Side-chain edits in a minibinder against YceD

The target was the large ribosomal RNA subunit accumulation protein YceD from Rhodocyclales.

Target sequence: MSQESFVIDLQALAKDGGRVHRTVPVESLGRLVESLLEPVGTVTFEFQGERDDEGKLYVDLQIQGDLVLQCQRCLEAMVWPCNVQNRLLLLRSGEELPENELENDAVDALEVEPLTDLLALVEDEVLLALPLVPRHENCEPPVKAGVDDEISPFAVLRQLRGKV

Starting binder sequence: HRRRFRRRRRGMLRHLLRRRLGPWKITILRKLSEEEAEEVVEEIERIVEEAAEKGSAREVIREVKRYLRRRFGLRERFRVRRQ

This is the structural model for those sequences.
Amino acid sequence: MSQESFVIDLQALAKDGGRVHRTVPVESLGRLVESLLEPVGTVTFEFQGERDDEGKLYVDLQIQGDLVLQCQRCLEAMVWPCNVQNRLLLLRSGEELPENELENDAVDALEVEPLTDLLALVEDEVLLALPLVPRHENCEPPVKAGVDDEISPFAVLRQLRGKV
Amino acid sequence: HRRRFRRRRRGMLRHLLRRRLGPWKITILRKLSEEEAEEVVEEIERIVEEAAEKGSAREVIREVKRYLRRRFGLRERFRVRRQ
């Protein structure tokens, strides 16, 4: 079965206090797969909408799954247990953060389109939580360490200098 | 193998920064001169370079938000006092 998107009106979900609960194969999350050693297993996620007393729209998000990463020290497989909990403040396109939210570290503000691909959002949240340099706690580099194959990951960003 | 890993990591981080800093860009950077906006972008790039070895993209984004909050958050409140 080919599938790869789950598009909904996320602000309506929040207004209605709705809930979405799904389990998807890891292999269906294309951007996430690019960061994995093996595209196996499943990811289970839940979105819970909420509206506060001021009319602000939130979504509480939980994501769980075991992901197979490559240790960047020994180069062998490692299992990374994903367990993400986050709270998103939903903003319309072009909407400014309320001033009181500039100081609020407990909530991520997210500009959302009228229709939102939930799988893309799940991928973003998992990718945010992934260790940038996954490593076992105790391991050794391979005996035949690769010759200078290292390029600073950020040297290339200078070629693509653009506005953040 | 390491070259591919770093290329993917770079692309991923750029996408995430754009998505999660968008509201901050609208709220803060829109109000800056072109010169000041360039300074902010350069400082963000420096923060990303320094933080990239420390943990996760969320930690990098938190460092960027901390910088923006320090530079602009409290100053916006004090700018309106004129008495």

All structures and binding outcomes described here were computed, not measured.

Round 1. Where R30K and A52L were made, predicted affinity was preserved. Binder position 30 had no steady target contact as arginine or lysine, and loop position 52 only grazed target L132 and V133 with either side chain. The starting design remained the running best.

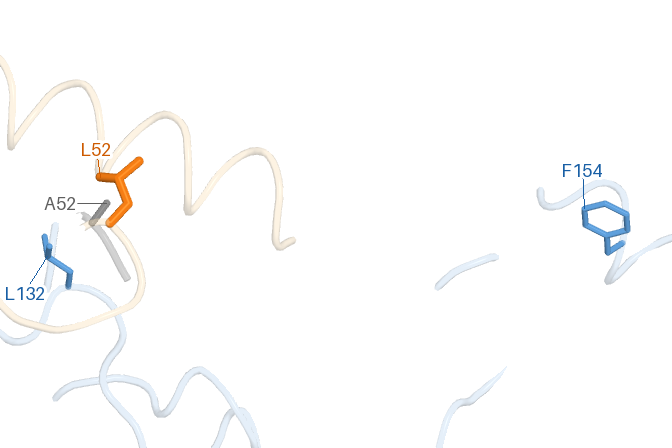
A52L beside target L132 and F154, with the old side chain gray, the new one orange and target residues blue. Each close-up shows one of several predicted models, with close polar atoms joined by dashes; the description keeps to bonds found in a majority of the models.

Round 2. With S56T, the binder was predicted to bind better. Serine in this loop had rested against target A129; threonine also reached L130, and binder L13 gained a contact with target L132. The added methyl group probably improved the fit to this nonpolar stretch. The edit was carried forward.

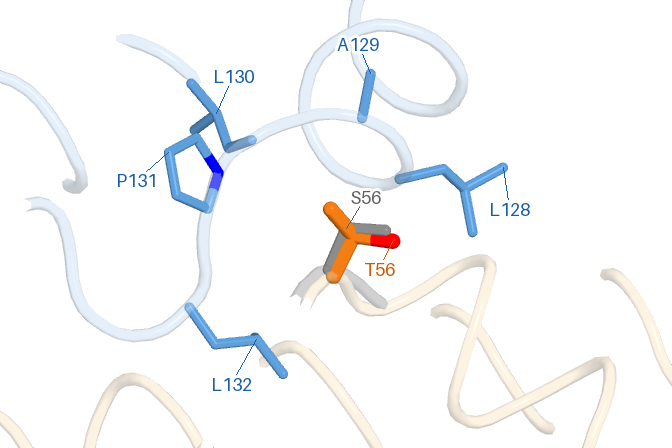
S56T with target residues L128 to L132.

Round 3. In the K54L and A57V variant, the modelled interaction was weakened. Position 54 stayed marginal. V57, in helix 3, kept alanine's contacts with target L128 and added L132, but binder L13 lost L132 and R19 stopped packing against target D124. The branched valine may have displaced its neighbours, although it was not tested alone. Both edits were dropped.

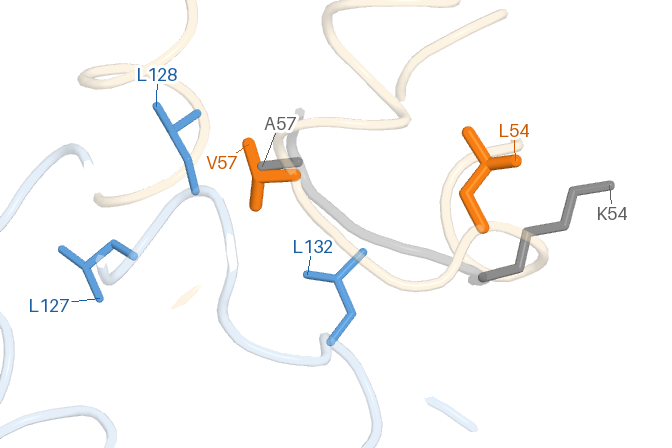
A57V and K54L with target L127, L128 and L132.

Round 4. Where I61V and G73H were made, predicted affinity climbed. Position 61 still only brushed target L128, whereas H73, in helix 3, formed a hydrogen bond to target E103 that glycine could not offer. Binder R69 also gained a salt bridge to E103. Better pairing with this carboxylate was a plausible cause, but neither edit was isolated. Both entered the running best.

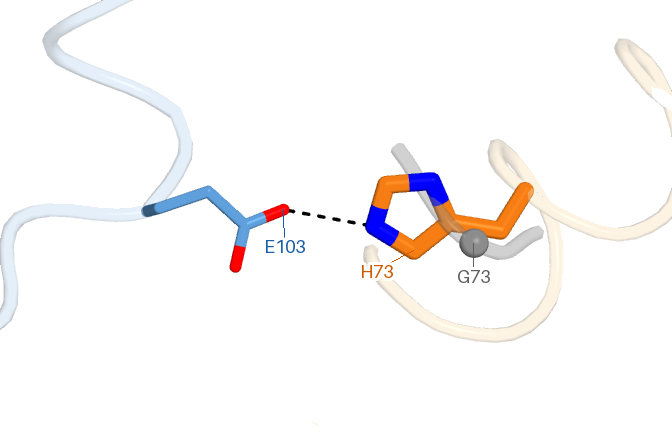
G73H with target E103.

Round 5. With A57G, the binder was expected to bind about equally well. Glycine gave up the packing against target L128 but retained the hydrogen bond between their backbones, suggesting that the main chain mattered more here than the methyl group. The running best kept alanine.

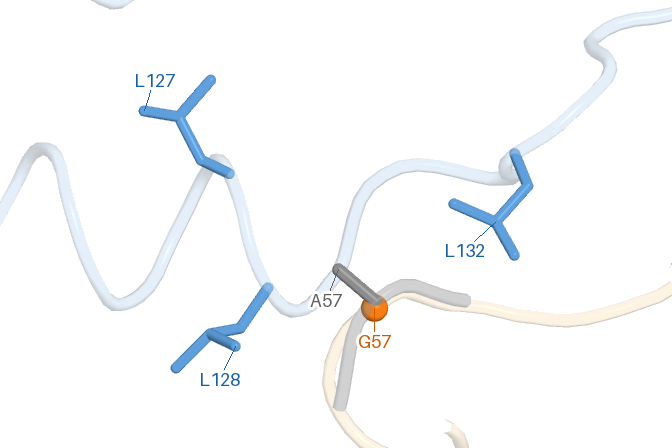
A57G with target L127, L128 and L132.

Round 6. In the H15Y and I26R variant, the computed interaction was preserved. In helix 1, Y15 lay against target R31 without histidine's hydrogen bond. R26 still touched target G94 but exchanged packing on E96 for a salt bridge to E111. Gains and losses may have cancelled, and neither edit was kept.

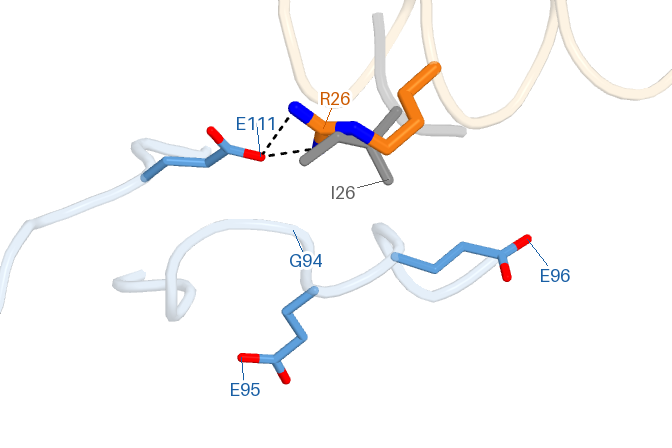
I26R with target G94, E95, E96 and E111.

Round 7. Where A52L was made alone, predicted affinity held steady. Alanine had skimmed target L132, and leucine merely skimmed V133. As in round 1, the larger side chain found little to bury itself against, and it was not retained.

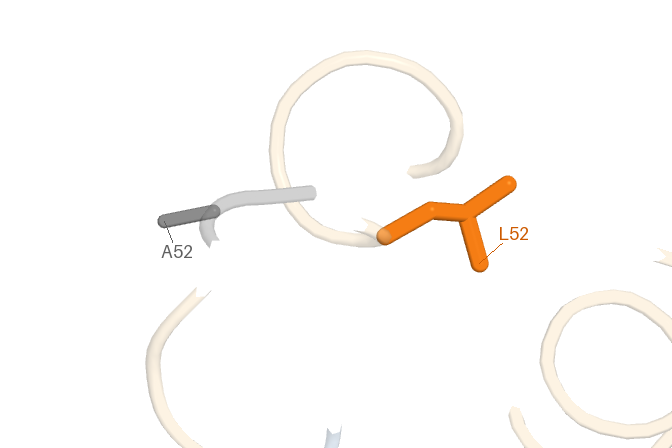
A52L, with the old binder laid onto the new pose and no target residue near enough to draw.

Round 8. With P23H and T56F, the binder was predicted to bind worse. P23, in helix 1, had nestled among target L91, L97, A109, L110 and E111. Histidine hydrogen-bonded to E111 and the E95 backbone but left L91, A109 and L110, while binder I26 and T27 lost their contacts. F56 shifted from target A129 and L130 to L130 and P131. The new polar bonds apparently did not repay the lost packing, though either edit could have been responsible. Both were discarded.

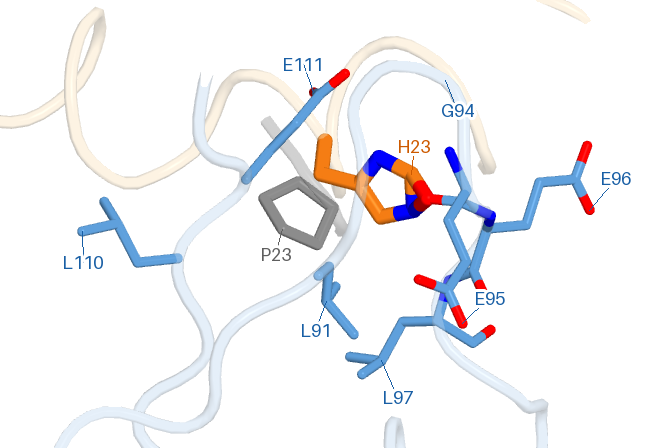
P23H with target L91, G94 to L97, L110 and E111.

Round 9. In the R19S variant, the modelled interaction was essentially unchanged. This helix 1 arginine had formed a salt bridge with target D124 but sat near the positively charged target R31. Serine hydrogen-bonded to D124 instead, so relief of repulsion may have offset the lost bridge. The running best stood.

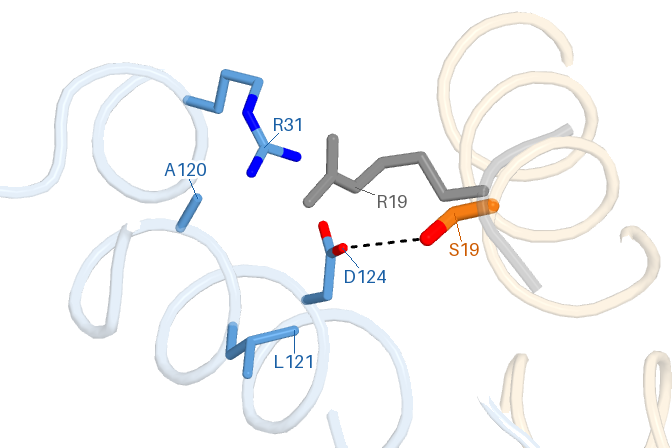
R19S with target R31, A120, L121 and D124.

Round 10. Where R9L and I26R were made, predicted affinity slipped. L9, in helix 1, lay against target L132 as arginine had. R26 again bridged to target E111, and binder K31 switched from target E96 to E99. Since I26R had been tolerated in round 6, suspicion fell on R9L, but its contacts did not explain the decline. Neither edit was kept.

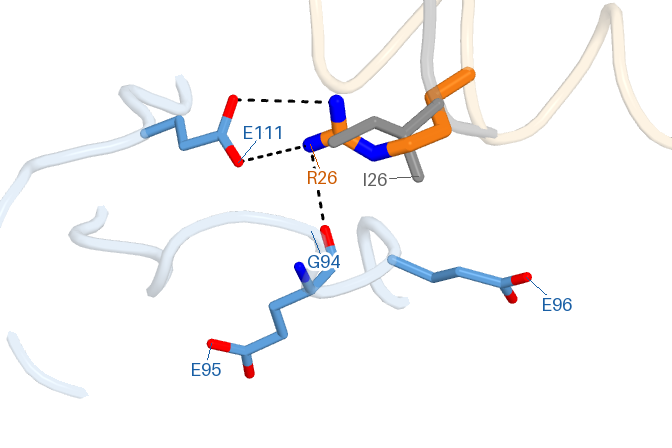
I26R with target G94, E95, E96 and E111.

Round 11. With I28W and K31R, the binder was expected to bind less well. In helix 1, W28 lost isoleucine's slight touch on target L102, and the new arginine failed to keep lysine's salt bridge to target E96. Binder I26 and T27 also let go of the target's G94 to L97 loop. Loosening along this loop was the likely cost, and both edits were dropped.

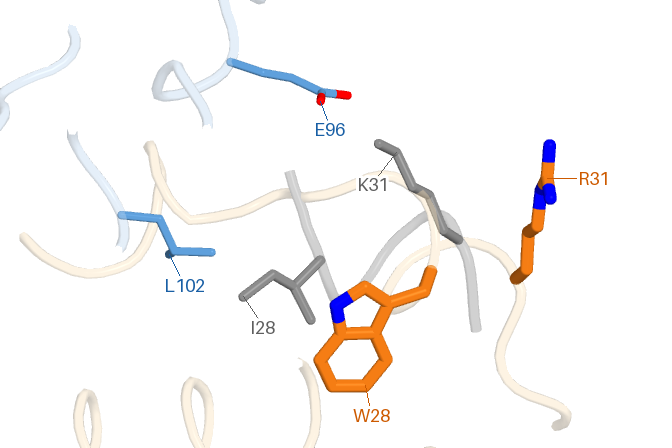
K31R and I28W with target E96 and L102.

Round 12. In the G55A and R62L variant, the computed interaction was maintained. Loop residue A55 kept the backbone hydrogen bond to target L132. In helix 3, L62 settled against target D105, which arginine had hardly reached, and binder R66 gained a salt bridge to that aspartate. These additions brought no clear advantage, and the running best was unchanged.

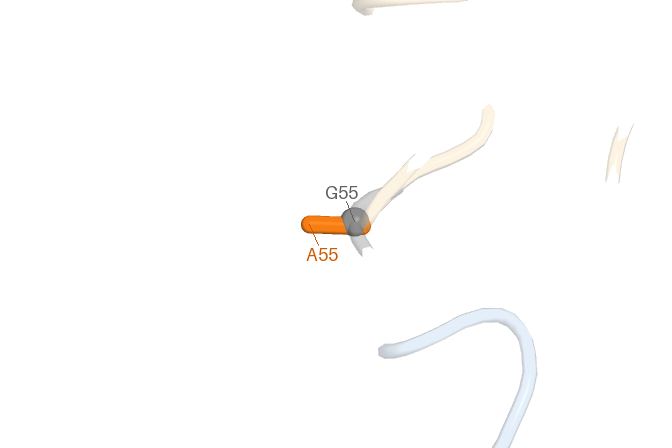
G55A, with no target residue near enough to draw.

Round 13. Where R58K and H73G were made, predicted affinity fell. K58, in helix 3, kept its contacts with target L128 but lost arginine's salt bridges to D108 and E125, perhaps because lysine's compact charged group could not span both. G73 surrendered the hydrogen bond to target E103. The two losses could not be weighed separately, and neither edit was adopted.

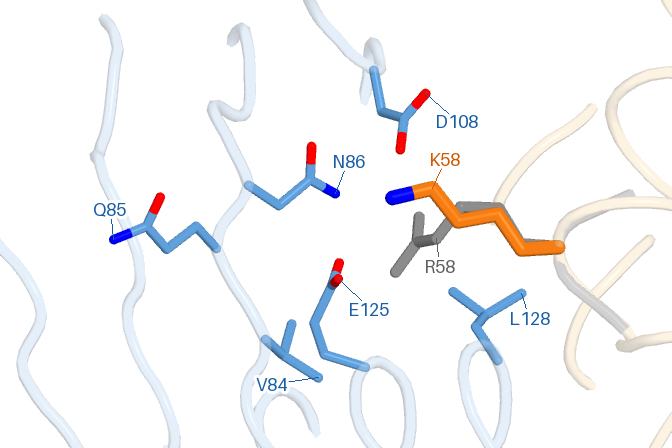
R58K with target V84, Q85, N86, D108, E125 and L128.

Round 14. With E53N and A57G, the binder was predicted to bind about as well. Loop residue N53 largely withdrew from target V133, and G57 again kept only its backbone bond to target L128. Both side-chain contacts appeared dispensable, but the running best stayed as it was.

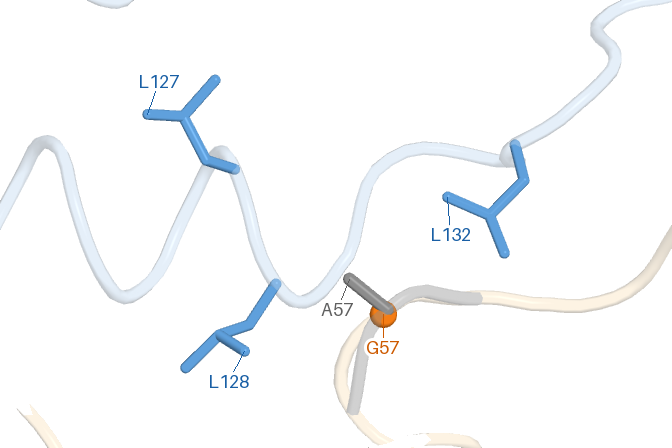
A57G with target L127, L128 and L132.

Round 15. In the R9H and L13W variant, the modelled interaction was greatly weakened. Both helix 1 positions had rested on target L132. H9 left it and only grazed target S35, while W13 stayed, and binder R19 lost its packing against target D124. The bulky indole may have crowded the site, or the departure of position 9 may have exposed it. Both edits were rejected.

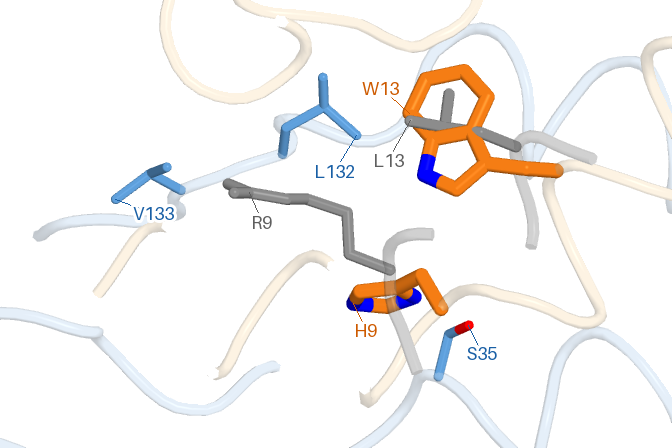
R9H and L13W with target S35, L132 and V133.

Round 16. Where L16E and P23R were made, predicted affinity dropped sharply. The complex could not be modelled with confidence, so the new contacts were unknown. L16, in helix 1, had lain against target D124, L127 and L128, and P23 in the patch around target L91 and L97. Charges probably suited these largely nonpolar sites poorly, particularly a glutamate beside D124. Neither edit was kept.

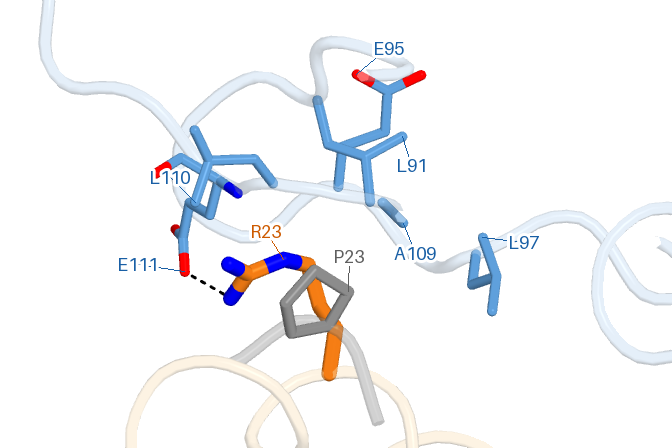
P23R with target L91, E95, L97, A109, L110 and E111.

Round 17. With L16Q and E53I, the binder was expected to bind worse. Q16 hydrogen-bonded to target D124 but lost L127, and binder H15 and R19 lost packing nearby. I53 scarcely reached target V133. Because a similar retreat from V133 had been tolerated in round 14, the polar residue at 16 was the likelier cause. Both edits were set aside.

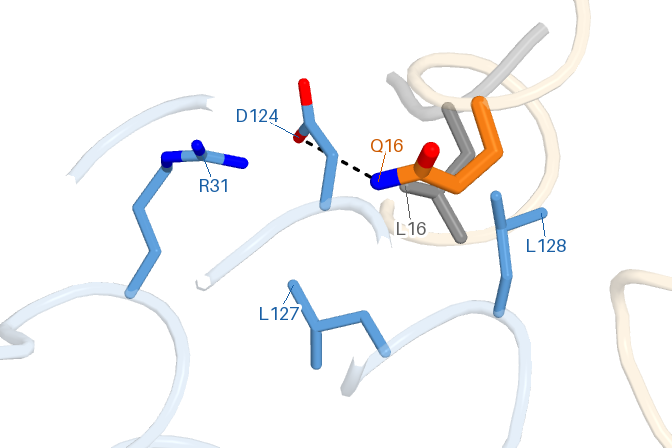
L16Q with target R31, D124, L127 and L128.

Round 18. In the R8V and F72G variant, the computed interaction was weakened. V8, in helix 1, made closer contact with target E34 than arginine had, but G72 lost the phenylalanine's packing against target L102. Removing that ring, and placing flexible glycine in helix 3, probably outweighed any gain, though the edits were not separated. Neither was retained.

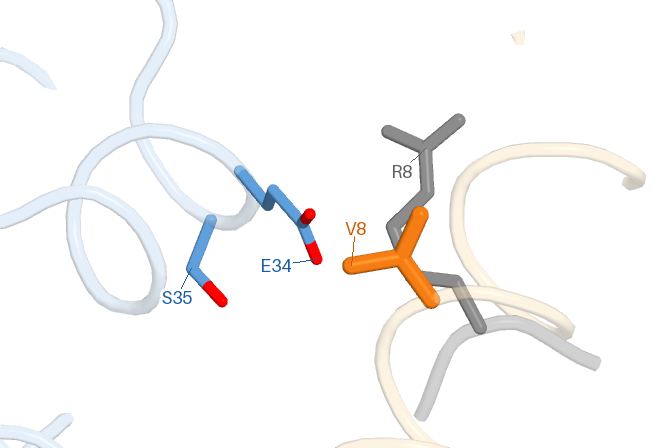
R8V with target E34 and S35.

The best design overall was that of round 4, carrying S56T, I61V and G73H. It was predicted to bind better than the starting design, with a confidently modelled interface.

Final binder sequence: HRRRFRRRRRGMLRHLLRRRLGPWKITILRKLSEEEAEEVVEEIERIVEEAAEKGTAREVVREVKRYLRRRFHLRERFRVRRQ

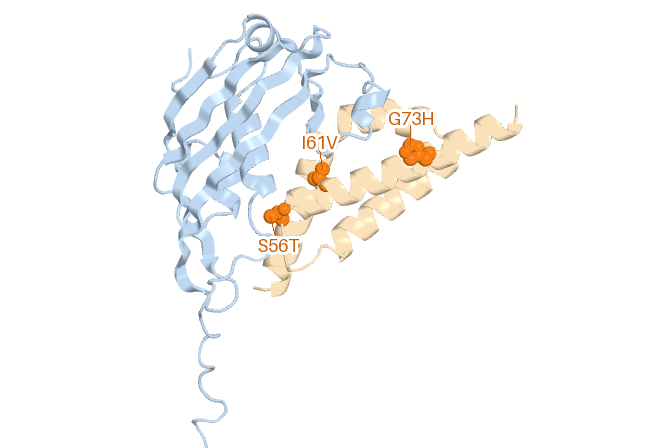
The final complex, with the target pale blue, the binder pale orange and side chains that differ from the start as orange spheres.

The predictions favored nonpolar cover for the target's exposed leucines: binder L16 on L127 and L128, P23 in the L91, L97 and L110 patch, F72 on L102, and L13 with the long R9 side chain on L132. They favored small residues at binder positions 55 to 57, whose backbone bonded to target L128 and L132, with threonine at 56 the only improvement traced to a single edit. Around this core they favored partners for the target's acids: binder R58 for D108 and E125, K31 for E96, and H73 with R69 for E103. Binder positions 19 and 52 tolerated change. On evidence from paired edits, the changes to avoid were polar or charged residues at 16 and 23, added bulk at 13, 28, 56 and 57, replacement of R9, K31 or R58, and glycine at 72 or 73.